# Fitting a Nanobody to a DUF4440 Domain

A proline in a surface loop is the landmark of this binding site, with side chains from all three complementarity-determining regions (CDRs) and the framework of a nanobody gathered around its ring. It belongs to the target, a DUF4440 domain-containing protein from Actinomycetes. All structures and shifts in binding described here are computational predictions, unconfirmed by measurement.

The target sequence, possibly one domain of the protein: MTEQIYALWQRMEQGWALGDGAAFASVFAEDVDFVTVRGEELFGRRAVAAGHSQLFAGPYRDTKLTAEISLIRPLNSEISVVHVTSSIAPAGISTHAQAVVVRREGGWEIAAFHNMIPKGKS

The starting nanobody: EVQLVESGGGLVQAGGSLRLSCAASGRTDDTALMGWFRQAPGKERTFVARIMLSSDSTYYADSVKGRFTISRDNAKNTVYLQMNSLKPEDTAIYYCAAFEAGLFGAPNAYWGQGTQVTVSS

Co-folded model of the target and the binder:
């Protein structure tokens, strides 16, 4: 369970490094509920993939995402809450996210992902 | 929000140079990077260059590497694009963009009005 949940963020990091929006988004549920740091709502893996593909086409090309999980809290054997701090080098951006990960027939995936920028980071 | 004003476009002969400027005003403390995009007639807008505001790290589209240089003056909140060895293929409307520090999803981007660059043979 825990190892499989860490693997989701490892795949996310790999997709980011490759600049591949579809690979980056593959860790999310098809119907993921995704909230950006500005509070904008994106619905579905396809929307997440498209948004990141535009970033990877130039602005965020040649950057590295690093994710550090600080909490994995099981709600039951198939659902966990995850807290993660993510940073992008060399952009100097850090975010915190709360995620809900669920176990499906194909393995674990992120069903909800809510981002924020910590106020104390500056 | 961020307001962007481009200047420096114009008509130039192939092989010539132009320097574009983009002055940023408003709430700039949440901006992670600034860059340049261009839109040729009948084409979609494409990436040219960007600079990271925290590190000055740059990245260029392959079509402009070695000819274009992005830089900035932090004291004036201004980003520059030095365009050398211009080709007719560089003819486009050049847009300055500022991207907010947004890590997941579609970070908001602010766009200038654009400045026309025309390179004649």
């Amino acid at each position: 369970m825990t190892e499989q949940i860490y693997a989701l963020w490892q795949r996310m990091e790999q997709g980011w490094a490759l600049g591949d929006g579809a690979a980056f988004a593959s860790v999310f549920a098809e119907d993921v509920d995704f909230v950006t740091v500005r509070g904008e709502e994106l619905f579905g893996r396809r929307a997440v993939a498209a948004g990141h593909s535009q970033l990877f086409a130039g602005p965020y090309r040649d950057t590295k995402l690093t994710a550090e999980i600080s909490l994995i809290r099981p709600l039951n054997s198939e659902i966990s809450v995850v807290h993660v701090t993510s940073s992008i080098a060399p952009a100097g951006i850090s975010t915190h996210a709360q995620a809900v990960v669920v176990r499906r027939e194909g393995g674990w995936e992120i069903a909800a992902f809510h981002n924020m920028i910590p106020k104390g980071k500056s | 929000e961020v307001q962007l004003v481009e200047s420096g476009g114009g008509l130039v002969q192939a092989g010539g140079s132009l320097r574009l400027s983009c002055a940023a005003s408003g709430r700039t403390d949440d901006t992670a990077l600034m860059g340049w995009f261009r839109q040729a007639p009948g084409k979609e807008r494409t990436f040219v260059a960007r600079i990271m505001l925290s590190s000055d790290s740059t990245y260029y589209a392959d079509s402009v590497k070695g000819r274009f240089t992005i830089s900035r003056d932090n004291a004036k909140n201004t980003v520059y694009l030095q365009m050398n060895s211009l080709k007719p293929e560089d003819t486009a409307i050049y847009y300055c963009a500022a991207f907010e520090a947004g890590l997941f999803g579609a970070p908001n981007a602010y766009w200038g009005q654009g400045t026309q660059v025309t390179v004649s043979s």

Numbering runs sequentially along each chain and follows no antibody scheme. At the start, target Pro59 is surrounded by binder Leu33, Phe37, Phe47, Arg50 and Phe99. CDR2 also meets the target loop around Pro90, while binder Glu100 in CDR3 forms a salt bridge with target Arg38. Each candidate is built from the best design so far, the incumbent, and judged against it.

## CDR3 beside target Arg38

The first candidate combines G105S and N108S in CDR3, and computed binding goes up. Binder Asn108 rests against target Arg38, whereas Ser108 hydrogen-bonds to that arginine through its backbone and also bonds to target Glu40. Binder Ser105 gives up the glycine's backbone bond to target His52 and only grazes the helix there. Elsewhere, binder Tyr110 and Asp30 gain contact with target Arg38 and Ile117, respectively.

A hydroxyl is a good partner for a carboxylate, so position 108 offers a plausible explanation, though the pair is tested together. Both changes enter the incumbent.

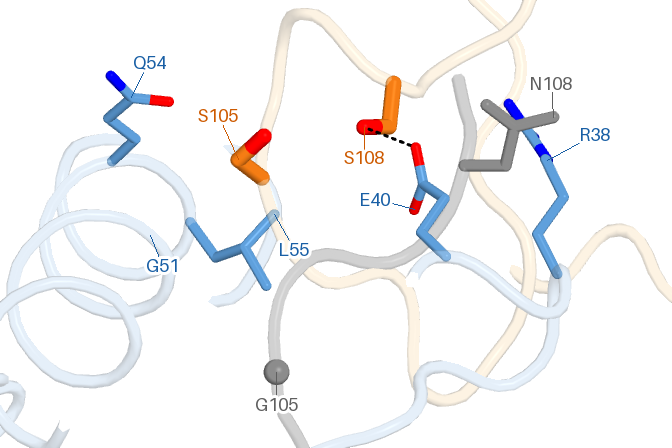
G105S and N108S near target Arg38, Glu40 and Leu55, with the old binder laid onto the new pose, old side chains gray, new ones orange and target residues blue. Only one of the repeated predictions is pictured each time, with dashes for its possible hydrogen bonds; the text goes by what most predictions agree on, which may be fewer bonds.

## CDR2 along the target loops

With Y59H in CDR2, computed binding goes down sharply. Binder Tyr59 lies against target Gly58, Arg61 and Asp62, and the histidine variant cannot be placed on the target with confidence. The smaller, more polar ring may cover this loop poorly, but there are no reliable new contacts to inspect. Tyrosine stays.

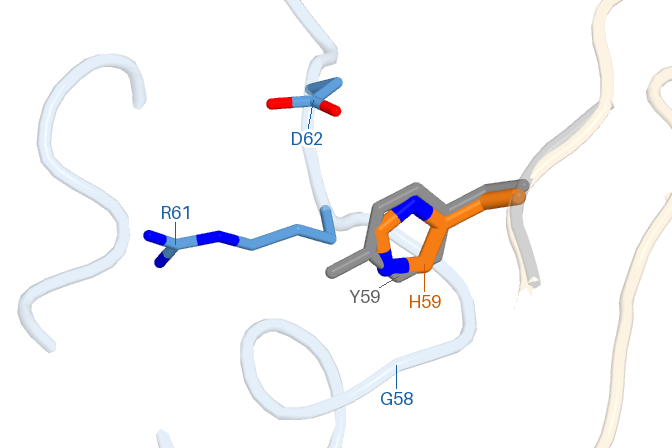
Y59H beside target Gly58, Arg61 and Asp62.

Pairing S57R in CDR2 with F99M in CDR3 is predicted to be very harmful. In the incumbent, binder Ser57 touches target Pro90, and binder Phe99 sits against target Leu55 and Pro59. The candidate has no dependable bound model. A long, charged arginine could crowd the first site, or a flexible methionine could fill the second less well than a ring. Neither is kept.

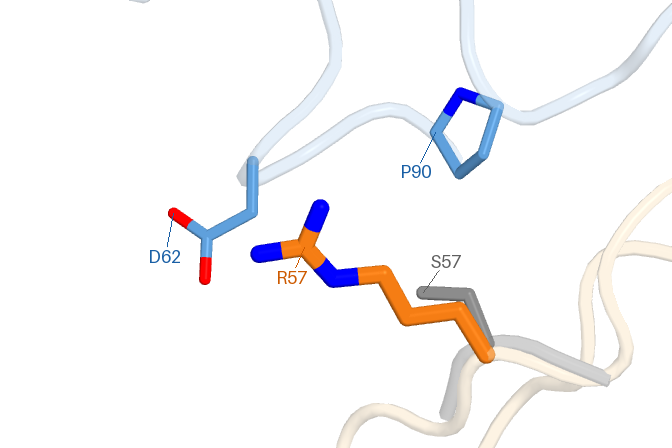
S57R near target Asp62 and Pro90, with the variant laid onto the earlier design's pose.

## CDR3 between helix and strands

The next candidate carries D30S in CDR1 with F104A and A106L in CDR3, a combination predicted to be helpful. Binder Phe104 contacts target Phe34, Thr36 and His52, while the much smaller alanine meets target Phe34 and Leu42. Binder Ala106 hardly reaches the helix, but leucine settles against target Gln54, Leu55 and Pro59. Binder Ser30 loses the aspartate's salt bridge to target Lys119, and the backbone of binder Leu103 gains a hydrogen bond to target Tyr60.

Moving hydrophobic bulk from 104 to 106 may seat the loop better, although no single change can claim the gain. All three are carried forward.

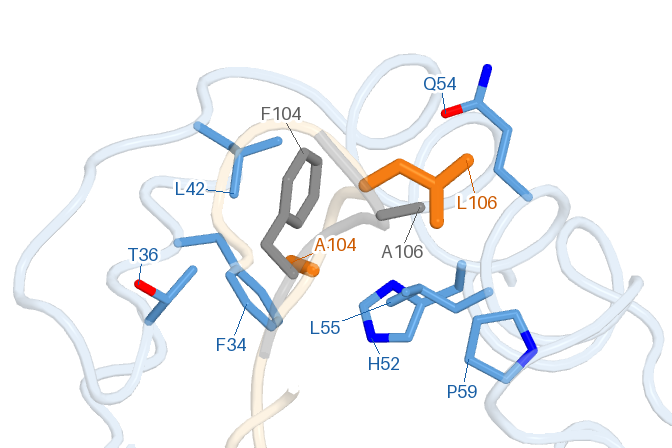
F104A and A106L among target Phe34, Leu42, His52, Gln54, Leu55 and Pro59.

A101P, alone in CDR3, sends computed binding up. Alanine touches only target Ile93, whereas proline also reaches target Ile88, Thr95 and Ile117. Its ring probably fills this largely nonpolar patch better and may also stiffen the loop. Binder Ser54 loses a bond to target Ala91, and binder Leu106 leaves target Leu55, apparently at an affordable cost. Pro101 joins the incumbent.

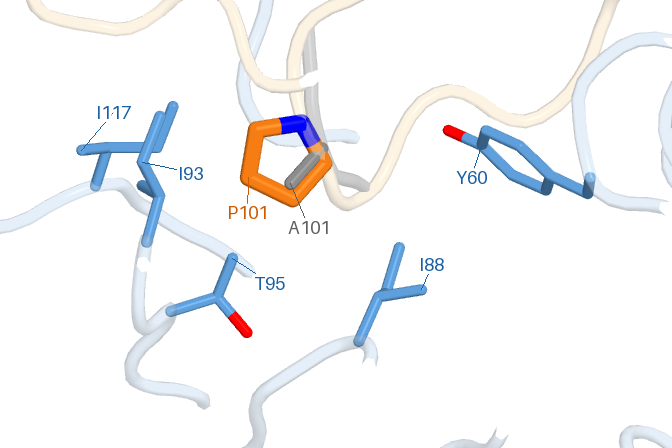
A101P with target Tyr60, Ile88, Ile93, Thr95 and Ile117.

When S55T in CDR2 accompanies L103G in CDR3, computed binding goes down. Threonine touches target Pro90 just as serine does. Glycine, however, loses the backbone bond from binder Leu103 to target Tyr60. The salt bridge from binder Glu100 to target Arg38 also disappears, as does the bond from binder Ser108 to target Glu40. Glycine's flexibility may unsettle the whole loop, though the threonine could contribute to the loss. The incumbent stands.

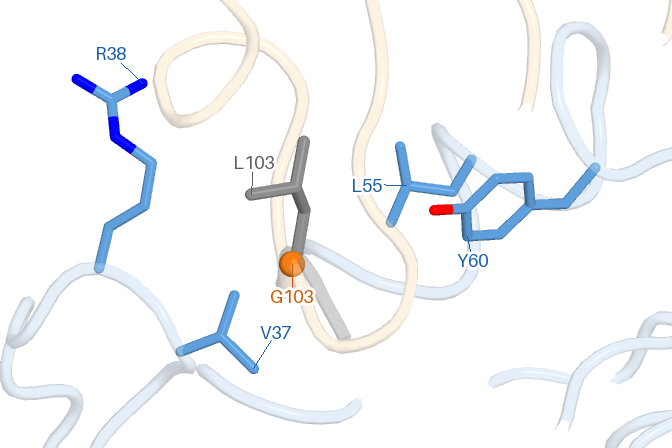
L103G near target Val37, Arg38, Leu55 and Tyr60.

## The base of CDR2

R50K with M52F, both in CDR2, is predicted to be severely harmful. Binder Arg50 hydrogen-bonds to the backbone of target Pro59 and Arg61, while binder Met52 touches target Thr63. No trustworthy pose emerges for the candidate. Lysine keeps the charge but lacks arginine's broad array of hydrogen-bond donors, and phenylalanine may be too rigid for the space. Either could be responsible, and both are dropped.

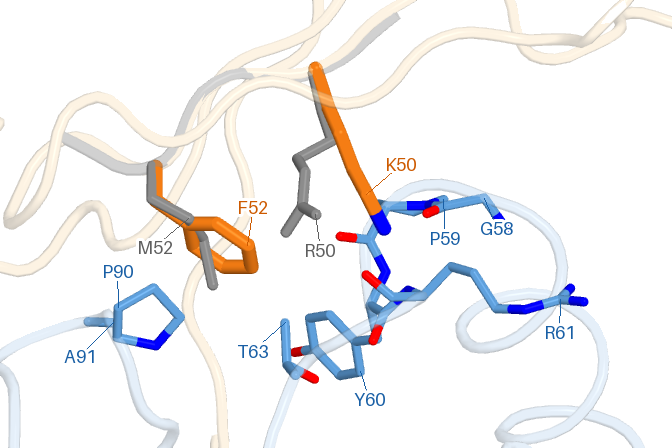
R50K and M52F near target Pro59, Arg61, Thr63 and Pro90, with the variant laid onto the earlier design's pose.

M52I by itself is predicted to be harmless, with no clear gain. The side chain trades target Thr63 for target Pro90, and binder Tyr59 loses touch with target Asp62. One modest packing contact seems to substitute for another, and the incumbent retains methionine.

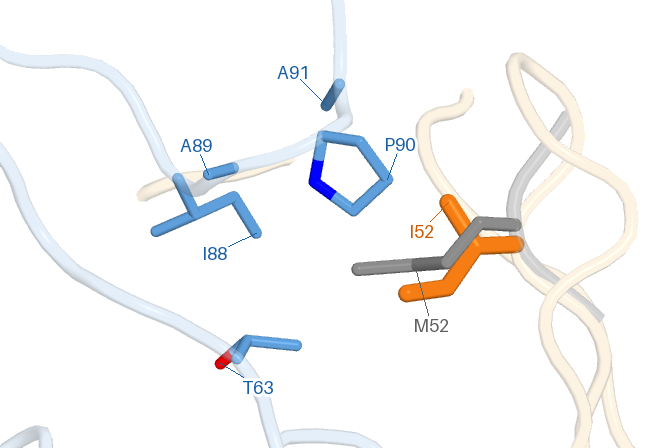
M52I beside target Thr63, Ile88 and Pro90.

## CDR3 facing target Glu40

After S105T in CDR3, computed binding stays about level. Binder Ser105 only brushes target Glu40, Gly51 and Leu55. Threonine hydrogen-bonds to that glutamate and leans on target Leu42. These added contacts do not explain the flat result, and serine remains.

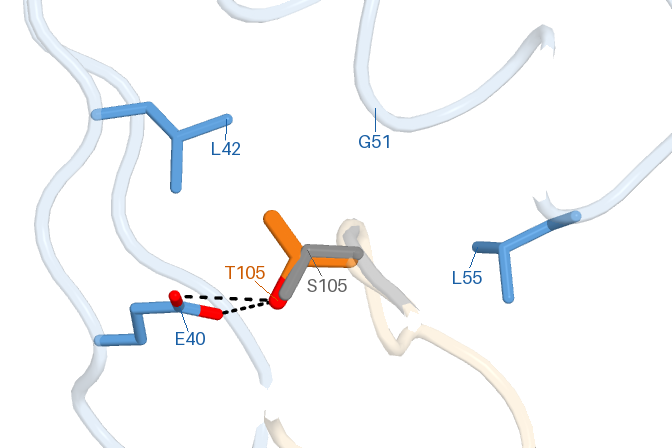
S105T with target Glu40, Leu42, Gly51 and Leu55.

S105D at the same position is predicted to be neutral. Aspartate lies against target Gly51 and carries no evident net penalty despite the nearby target Glu40. Perhaps this position is open enough to solvent to accommodate a charge. The incumbent is unchanged.

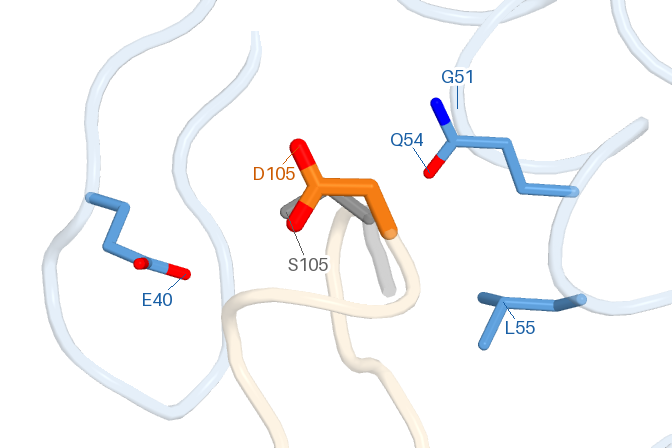
S105D with target Glu40, Gly51, Gln54 and Leu55.

## The start of CDR3 and its neighbors

Computed binding goes down with D29E in CDR1 and P101D in CDR3. Binder Asp29 has only a glancing contact with target Ile93, and glutamate finds no steady partner. Binder Asp101 gains a hydrogen bond to the backbone of target Ile88 but loses the proline's contacts with target Ile93 and Ile117. That bond may not repay the cost of stripping water from a carboxylate among isoleucines. The pair is set aside.

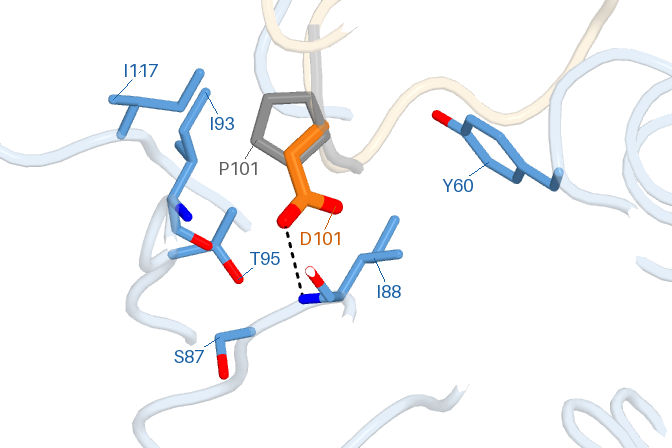
P101D among target Ile88, Ile93, Thr95 and Ile117.

S55G in CDR2 together with G102L in CDR3 drives computed binding steeply down. Binder position 55 lets go of target Pro90. Where binder Gly102 skims the surface, leucine reaches target Trp16, Ser86, Ile88 and Thr95 and makes a backbone bond to target Tyr60. Meanwhile, binder Leu106 loses target Pro59, and binder Tyr59 loses target Asp62. The contacts alone do not account for so large a drop, though strain from fitting the leucine or a looser CDR2 might. Neither change survives.

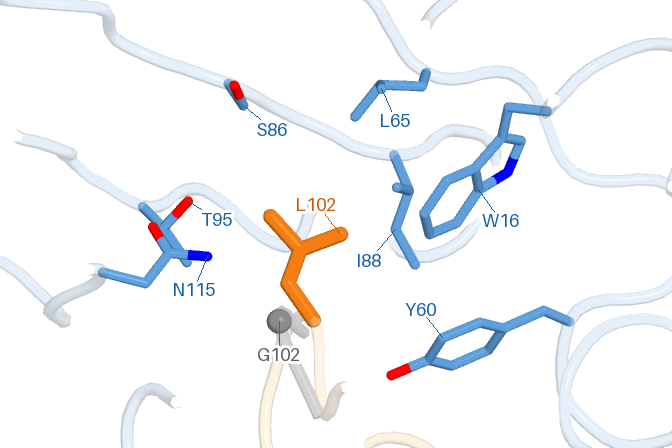
G102L among target Trp16, Tyr60, Ser86, Ile88 and Thr95.

A candidate with L33I in CDR1 plus E100W and L106P in CDR3 is predicted to be harmful. Tryptophan preserves the backbone bond to target Tyr60 and the contact with target Ile117, but cannot form the salt bridge to target Arg38. Binder Ile33 and Pro106 both lose target Pro59, which the leucines touch. New backbone bonds to target Val37 and His52 apparently fail to compensate, and the incumbent holds.

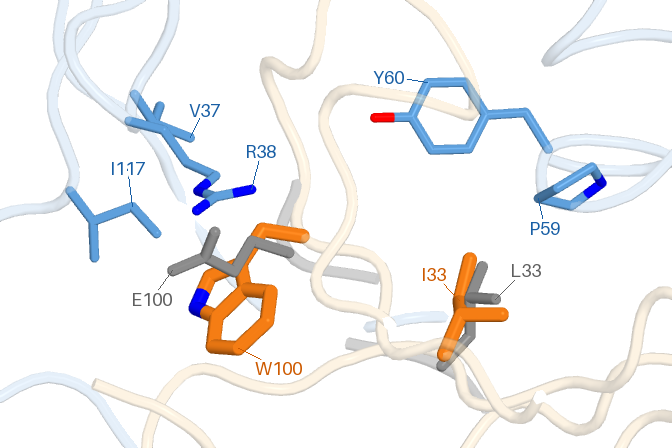
E100W and L33I near target Arg38, Pro59, Tyr60 and Ile117.

For S55V in CDR2 with F99M in CDR3, computed binding goes down. Valine maintains contact with target Pro90. Methionine keeps target Pro59 but loses target Leu55, and the backbone of binder Glu100 no longer bonds to target Tyr60. Both candidates containing F99M fare poorly, which suggests that the aromatic ring matters, although neither isolates it. These changes are discarded.

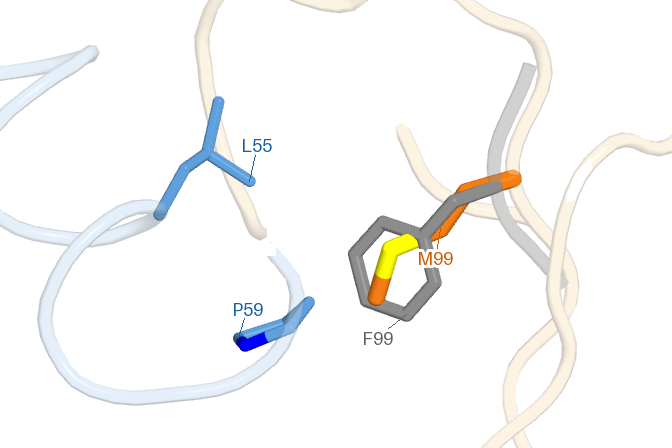
F99M beside target Leu55 and Pro59.

## CDR3 at the helix edge

S105G restores the starting residue in CDR3 and leaves computed binding essentially unchanged. Like serine, glycine makes only faint contact with the target helix. Binder Leu103 loses its bond to target Tyr60, while binder Gly102 and Ser54 gain bonds to target Val37 and Ala91. This indifference hints that N108S supplies the first candidate's gain, though the surrounding loop now differs. Ser105 stays.

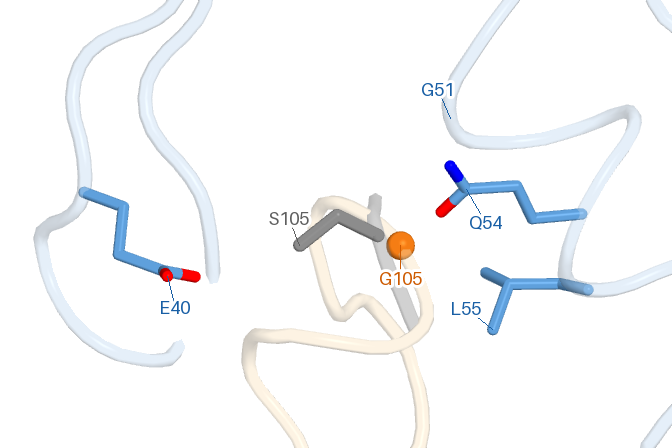
S105G near target Glu40, Gly51, Gln54 and Leu55.

## The whole interface

The best design is the incumbent established by A101P, carrying D30S, A101P, F104A, G105S, A106L and N108S. Its computed binding is far above that of the starting nanobody, and its interface is modelled with confidence.

Its sequence: EVQLVESGGGLVQAGGSLRLSCAASGRTDSTALMGWFRQAPGKERTFVARIMLSSDSTYYADSVKGRFTISRDNAKNTVYLQMNSLKPEDTAIYYCAAFEPGLASLPSAYWGQGTQVTVSS

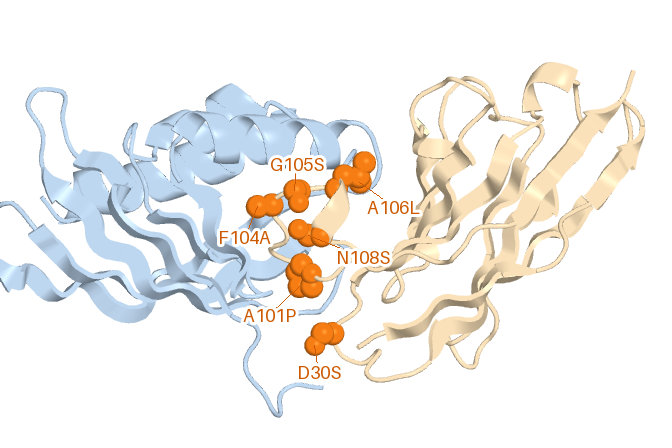
The final complex, with the target pale blue, the binder pale orange and side chains that differ from the start shown as orange spheres.

The predictions favor a hydrophobic collar around target Pro59, built from binder Leu33, Phe99 and Leu106 and the untested framework residues Phe37 and Phe47. Beside it, they favor binder Arg50 bonding to the target backbone and binder Tyr59 covering the same loop.

In CDR3, the clearest preference is a compact, nonpolar proline at 101 against the target's isoleucines. Evidence from combined changes also supports glycine at 102, leucine at 103 and a small residue at 104, with Glu100 and Ser108 as polar partners for target Arg38 and Glu40. Binder position 105 accepts several small residues, and 52 accepts methionine or isoleucine.

The predictions argue against histidine at binder position 59. With less certainty about the individual causes, they also argue against arginine at 57, charge at 101, bulk at 102, the R50K and M52F pair, and changes that loosen the collar or give up the salt bridge to target Arg38.